The starting design was a nanobody set against heat shock protein 15, a bacterial protein from Pseudomonadota. It sat across a helix and a neighbouring pair of strands, with all three CDR loops making contact. Every structure and binding effect described here is a prediction from scoring modelled interfaces, and none was measured.

Target: MEKNDGVRLDRWLWSARFFKTRQNAADAVRSGRVLINEQRTKPAKTVRTGDKLQIRKAAFRYLIEVTVLTEKRVGPAIAASLYRESDESLQARRTLQEQMKAQRSSTRIQKGRPSKRDRRLIERLHGRGH

Starting nanobody, numbered sequentially along the chain: EVQLVESGGGLVQAGGSLRLSCAASGSNIRINNMRWYRQAPGKQRELVASIWYDGGTAYVDSVKGRFTISRDNAENTLYLQMNSLKPEDTAVYYCWDLDISGGLTEYWGQGTQVTVSS

This is the structural model for those sequences.
């Protein structure tokens, strides 16, 4: 039986363990915290291998490519193999975290607050996180 | 029956190199996702490197720039080239195969010992 080349986005996000429940995944999609191929979408959107997802969780963004489809929630090791996060995404998250830590420590000691320019840079890296 | 057999481990001095092999049978590694894991004495098994069916790779930070995962589809064999080895790399190294067409079934090899002396 040919079943087939797509899974609901909210189901896949749950299967891959990005969210603890399908409702949490659906909420994230509806609020625009999950984009598919750079577009806002609905929880019921069909996901296929090769689709690019941008997932916002807290201050960080995850850019991933879907590599394996399943409707089952699998264990953490297998879940991490259902997608591939780009090196760019990993590096961007690390850089932002270190910049925020360094800027807060340095600015707080000398001036107490980060400069307006530094704050705007941090917000740009978070995307539209306001 | 899927079998994964690691080889190429051994004793090497710090700064040296080793190439690990994982020969697969009963599974076509060309269409699978595969990984190397390692487990040092008294520690939990940890991911070292991953390769996806399309050739994409990823590495844990402690080995980036020193280790390279690759595969030879004609020989149905996964490799780990380990350069600039450190005593901290001492561990049993395990091959991992995810058989996607077989219902997302994972398989493990028996492991090969790598010992890096200072």
């Amino acid at each position: 039986m040919e079943k087939n080349d797509g899974v609901r986005l909210d189901r896949w996000l749950w299967s891959a363990r990005f969210f603890k429940t399908r409702q949490n995944a659906a909420d994230a999609v509806r609020s625009g915290r999950v984009l598919i191929n750079e577009q806002r979408t609905k929880p019921a959107k069909t996901v296929r291998t090769g689709d690019k997802l941008q997932i916002r969780k807290a201050a960080f963004r995850y850019l991933i490519e879907v590599t394996v489809l399943t409707e089952k929630r699998v264990g953490p090791a297998i879940a991490a193999s259902l997608y591939r996060e780009s090196d760019e995404s990993l590096q961007a998250r690390r850089t932002l975290q270190e910049q925020m830590k360094a800027q807060r420590s340095s600015t707080r000691i000398q001036k107490g607050r980060p400069s307006k320019r530094d704050r705007r840079l941090i917000e740009r890296l978070h995307g539209r996180g306001h | 029956e899927v079998q994964l057999v690691e080889s190429g481990g051994g004793l090497v001095q710090a700064g040296g190199s080793l190439r690990l092999s994982c020969a697969a049978s009963g599974s076509n590694i060309r269409i699978n996702n595969m990984r190397w894991y390692r487990q040092a004495p008294g520690k939990q098994r940890e991911l070292v490197a991953s390769i996806w069916y399309d050739g994409g790779t990823a590495y844990v930070d402690s080995v980036k720039g020193r280790f390279t995962i690759s595969r030879d589809n004609a020989e149905n064999t996964l490799y780990l080239q380990m350069n600039s080895l450190k005593p901290e790399d001492t561990a049993v190294y395990y091959c991992w195969d995810l058989d996607i067409s077989g219902g997302l079934t994972e398989y493990w090899g028996q492991g090969t010992q790598v010992t890096v002396s200072s």

In CDR1, N33 hydrogen-bonded to the target's S81, and R35 to the backbone of A77. CDR2 covered the strands: W52 lay against target residues T67, Y83 and R84 and bonded to the Y83 backbone, Y53 bonded to the T67 backbone, and D54 formed a salt bridge with R84 while sitting near the like-charged E65. From CDR3, W96, L98 and E106 gathered around the target's I78, with I100 on V68 and L104 on T70. Framework residue D61 paired with the target's R94.

Each design added mutations to the reference, meaning the best nanobody so far, initially this one.

The first design changed W to F at position 52 and G to I at position 56, and scored about level with the reference. F52 still rested on the target's T67 and R84 but lost Y83, having no ring NH to offer its backbone. I56 leaned on R84, which glycine had only grazed. Nearby hydrogen bonds also shifted, and the gains and losses may have cancelled. The reference stayed.

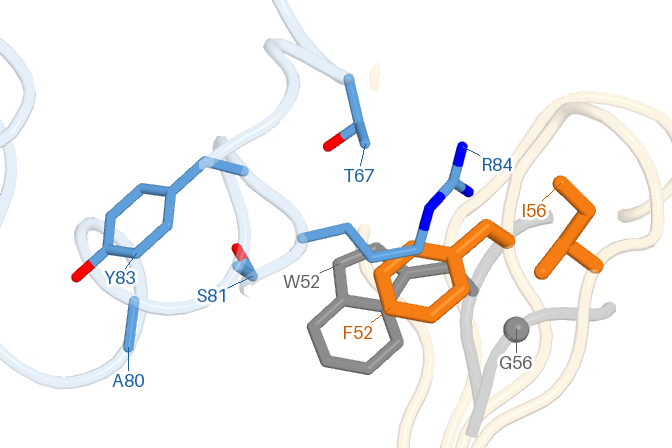
W to F at 52 and G to I at 56 near target T67, Y83 and R84, with old side chains gray, new ones orange and target residues blue. Here and below, any dashes link polar atoms that lie close in one sampled model; the text counts only contacts that most of the models share.

Design 2, with N to H at position 33 and L to I at position 98, was far inferior by the score. No reliable binding pose emerged. N33 had bonded to the target's S81 and L98 had touched I78, so either a bulkier ring or a differently branched side chain could have spoiled the fit against the helix.

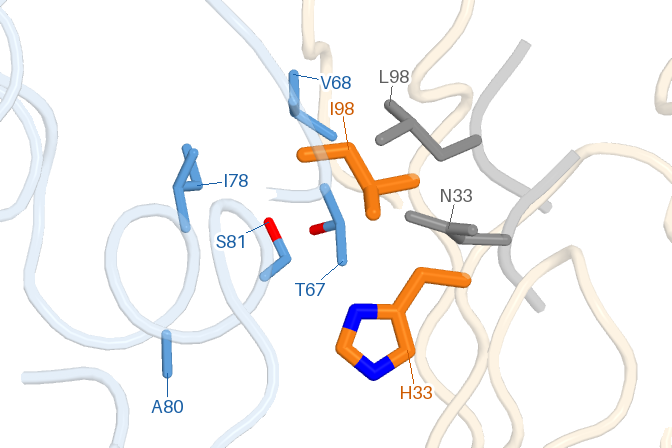
N to H at 33 and L to I at 98, with target I78 and S81.

Changing R to Y at position 35 and E to L at position 106 also gave a far inferior score. The model could not place this nanobody with confidence. R35 had reached the target's A77 backbone and E106 had lain against I78, but the effects of replacing them could not be separated.

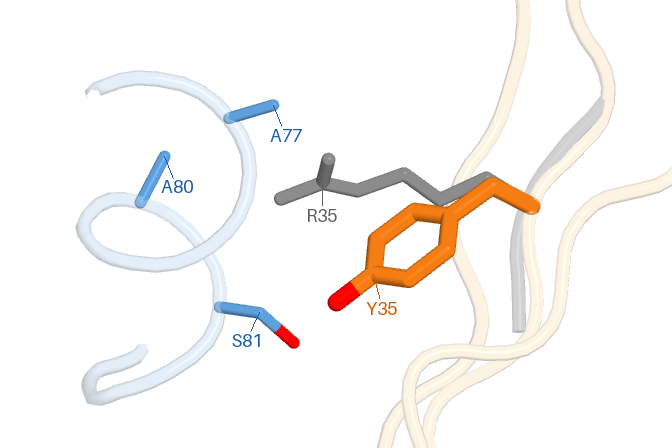
R to Y at 35, laid onto the reference pose near target A77, A80 and S81.

Design 4 carried one mutation, A to Q at position 58, and was superior by the score. This CDR2 alanine had made no lasting contact. Glutamine stretched along the target's R84 and hydrogen-bonded to D87 and the E85 backbone, so its length and amide tip seem well suited to this polar strand end. Elsewhere, R35 let go of A77, Y53 traded its bond to the target's T67 for one to E65, N33 gained a bond to T67, and W52 reached S81. This became the reference.

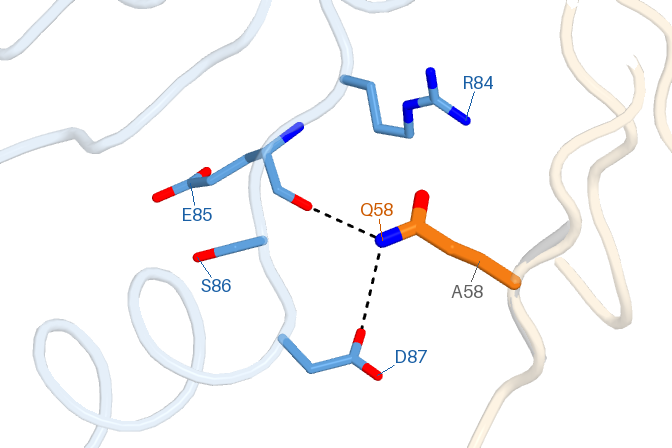
A to Q at 58 beside target R84, E85 and D87, with the old binder laid onto the new pose.

Next came W to Q at position 52 alone, which proved far inferior. Tryptophan had spanned the target's T67, S81, Y83 and R84, and with glutamine there was no dependable pose. This reference apparently relied on the broad ring for packing.

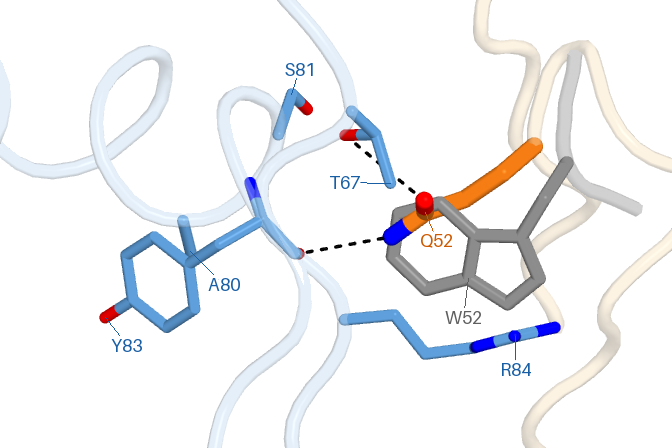
W to Q at 52, with target T67, S81, Y83 and R84.

Design 6 combined G to N at position 56 with I to P at position 100 and was inferior to the reference. N56 settled against the target's R84, but the nanobody docked differently, with P100 on A77 where isoleucine had touched V68. Proline may have reshaped CDR3 by restricting its backbone, though it was not tested alone.

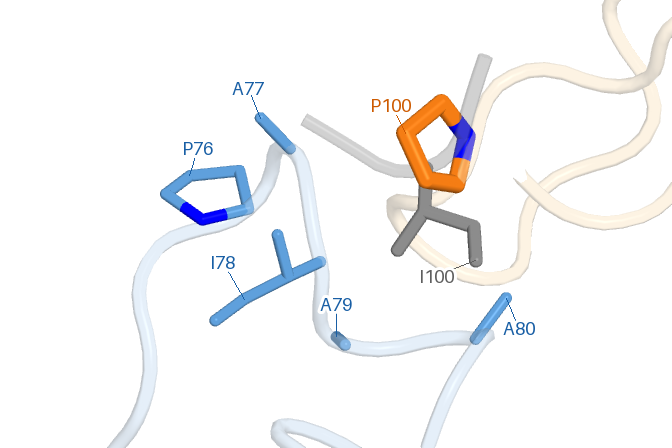
I to P at 100 near target A77 and I78, with the old binder laid onto the new pose.

With D to N at position 54 and L to G at position 104, the score was far inferior and the pose uncertain. One mutation removed the charge that paired with the target's R84, and the other removed the side chain resting on T70. Either loss could have outweighed any relief of the repulsion from the target's E65.

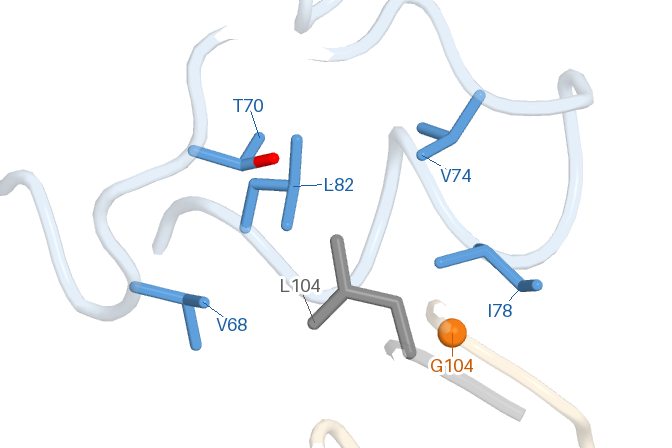
L to G at 104, laid onto the reference pose near target V68, T70 and L82.

Design 8, M to V at position 34 plus W to F at position 52, came out inferior. Neither residue at 34 held a steady contact. F52 kept only the target's R84, giving up T67, S81 and Y83, and N33 lost its bond to T67. The smaller ring is a plausible cause, although valine could have acted indirectly.

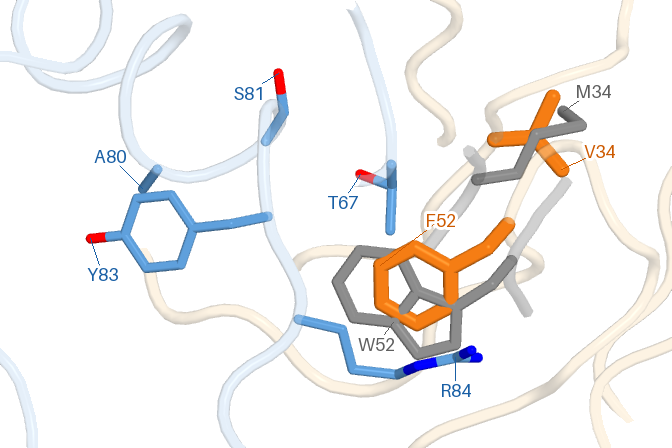
W to F at 52 and M to V at 34, with target T67, S81, Y83 and R84.

Y to F at position 53 and G to L at position 103 likewise yielded an inferior score. Without its hydroxyl, F53 stayed on the target's T67 but no longer bonded to E65 or touched T49, and N33 again released T67. L103 added a backbone hydrogen bond to the target's K72, evidently too little to compensate.

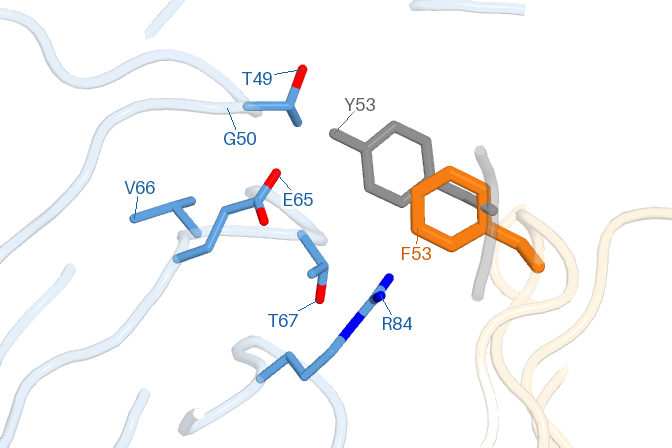
Y to F at 53, with target T49, E65 and T67.

Design 10 paired L to F at position 98 with G to T at position 103, and the score rated it inferior. F98 extended beyond the target's I78 to V68, S81 and L82, while T103 found no partner. Yet both N33's hydrogen bond to the S81 side chain and W52's packing there disappeared. A larger ring can gain contacts while crowding its neighbours, which may have happened here.

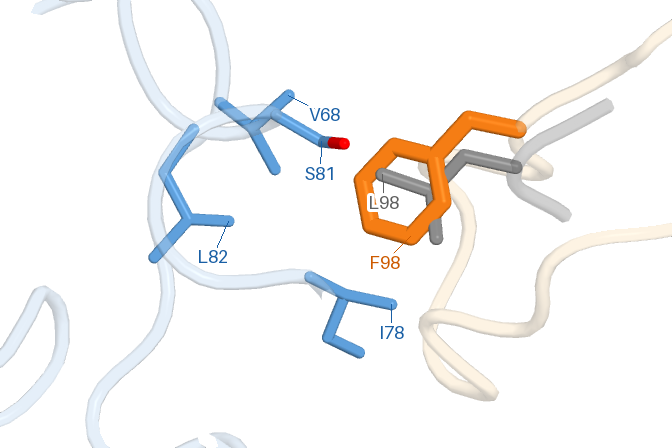
L to F at 98, with target V68, I78, S81 and L82.

The combination of W to L at position 52 and E to K at position 106 was far inferior. It shrank the side chain covering the target's strands and reversed a charge beside I78. With no trustworthy pose, the contacts could not show which mattered more.

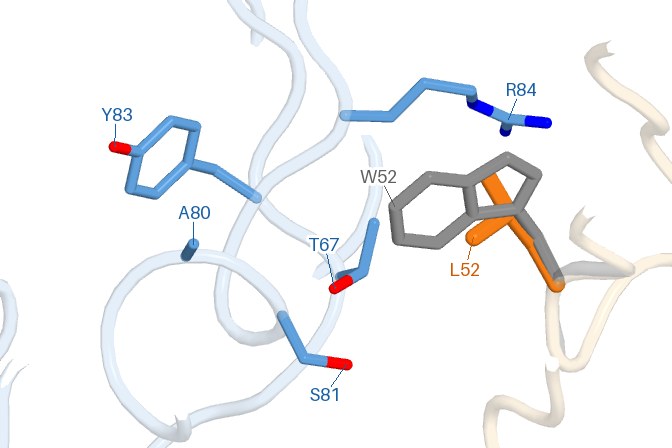
W to L at 52, laid onto the reference pose near target T67, Y83 and R84.

Design 12 made two modest changes, G to S at position 103 and E to D at position 106, and scored as far inferior. Again the placement was unresolved. Aspartate kept the charge but may have been too short to lie against the target's I78. Alternatively, CDR3 may have needed the flexibility of G103, which had no steady contact itself.

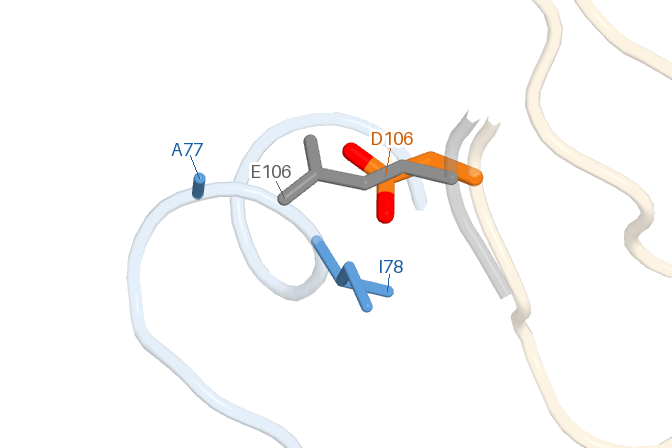
E to D at 106, laid onto the reference pose near target A77 and I78.

W to L at position 52 returned alongside Q to E at position 58, for a far inferior score and no convincing pose. Besides losing the tryptophan's coverage, this design replaced the amide that bonded to the target's D87 and E85 backbone with an acid, which those acidic residues would be expected to repel.

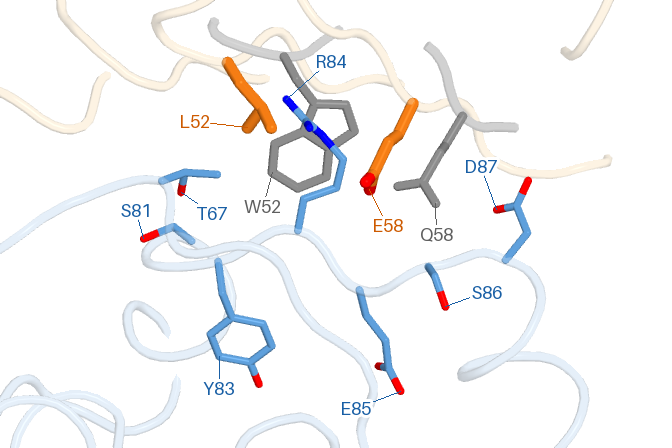
W to L at 52 and Q to E at 58, with target T67, R84, E85 and D87.

Design 14 joined W to Q at position 52 with G to W at position 56, and was superior by the score. W56 lay against the target's R84, where glycine had offered almost nothing. Q52 packed against T67 and R84 and hydrogen-bonded to both, as well as to the Y83 backbone. The nanobody's R35 and Y53 regained their original backbone bonds, G103 bonded to the target's K72, and D54 no longer sat close to E65, though the N33–T67 and Y53–E65 bonds were lost.

Since Q52 alone had fared so poorly on the same reference, its value depended on W56. The new ring probably supplied the missing packing and let glutamine serve as a polar contact. Both mutations were carried forward.

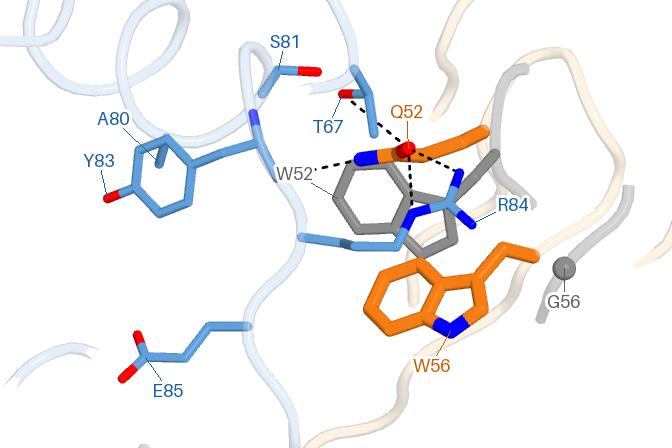
W to Q at 52 and G to W at 56, with target T67, Y83 and R84.

I to V at position 31 and R to N at position 35 together produced a score superior to that reference. Position 31 had no steady contact before or after, and N35 gave up arginine's bond to the target's A77. The nanobody's W96 now packed against A77, while L104 left L82. A shorter residue at 35 may have made room, but the contacts do not clearly explain the gain. This design became the reference.

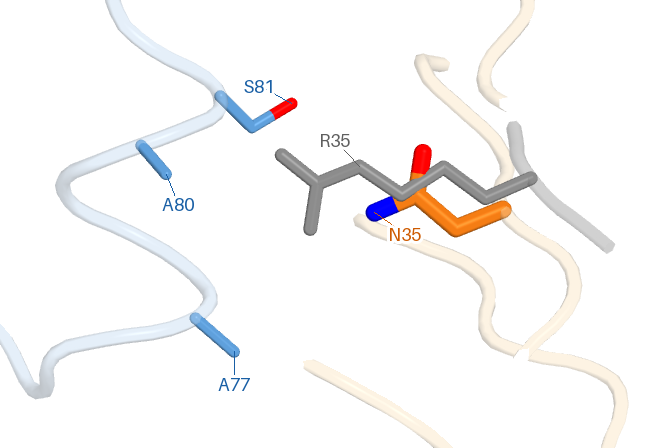
R to N at 35, with target A77, A80 and S81.

Design 16 changed Y to T at position 53 and W to I at position 56, and was far inferior by the score. T53 lost tyrosine's bond to the target's T67 backbone. I56 still touched R84, but Q52 lost its packing there and its bond to Y83, and Q58 released D87. Shrinking both aromatic residues seems to have loosened CDR2 as a whole.

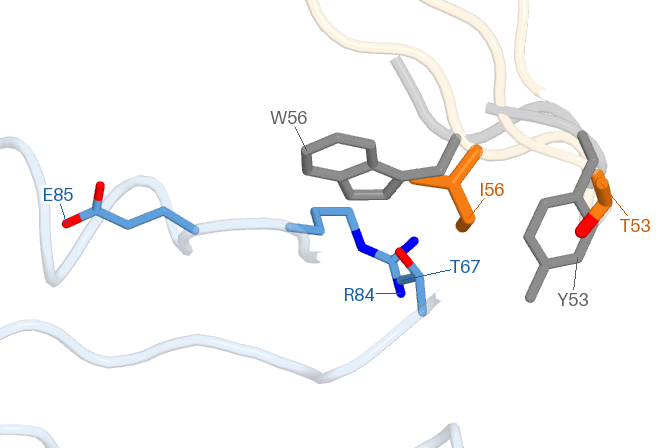
W to I at 56 and Y to T at 53, with target T67, R84 and E85.

The best overall was design 15, carrying V31, N35, Q52, W56 and Q58. It was far superior to the start by the score, with a confidently predicted interface.

Final nanobody: EVQLVESGGGLVQAGGSLRLSCAASGSNIRVNNMNWYRQAPGKQRELVASIQYDGWTQYVDSVKGRFTISRDNAENTLYLQMNSLKPEDTAVYYCWDLDISGGLTEYWGQGTQVTVSS

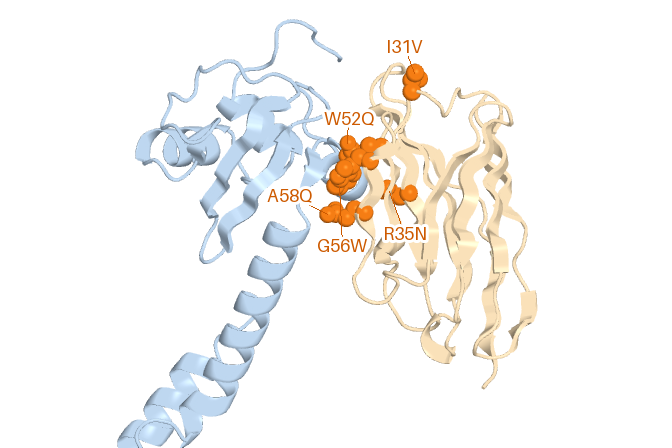
The final complex, with the target pale blue, the nanobody pale orange and side chains that differ from the start as orange spheres.

The predictions favored a binder that covers the target's R84 and forms hydrogen bonds along the surrounding strands. That meant a large aromatic at binder position 52 or 56, with the best arrangement placing tryptophan at 56 and glutamine at 52. A neutral amide at 58 suited the target's E85 and D87. The best design also kept Y53 on the T67 backbone, D54 paired with R84, and framework residues D61 and K64 paired with R94 and D87.

On the helix side, the predictions favored N33 for bonding to the target's S81, and W96, L98 and E106 around I78, with hydrophobic I100 and L104 on V68 and T70. Arginine at binder position 35 was dispensable. The clearest thing to avoid was giving up the aromatic at 52 without supplying one at 56. Designs with an acid at 58, proline at 100, a different residue at 98, or replacements for Y53, G103 or E106 also scored poorly, though these mutations always came in pairs, leaving their individual costs uncertain.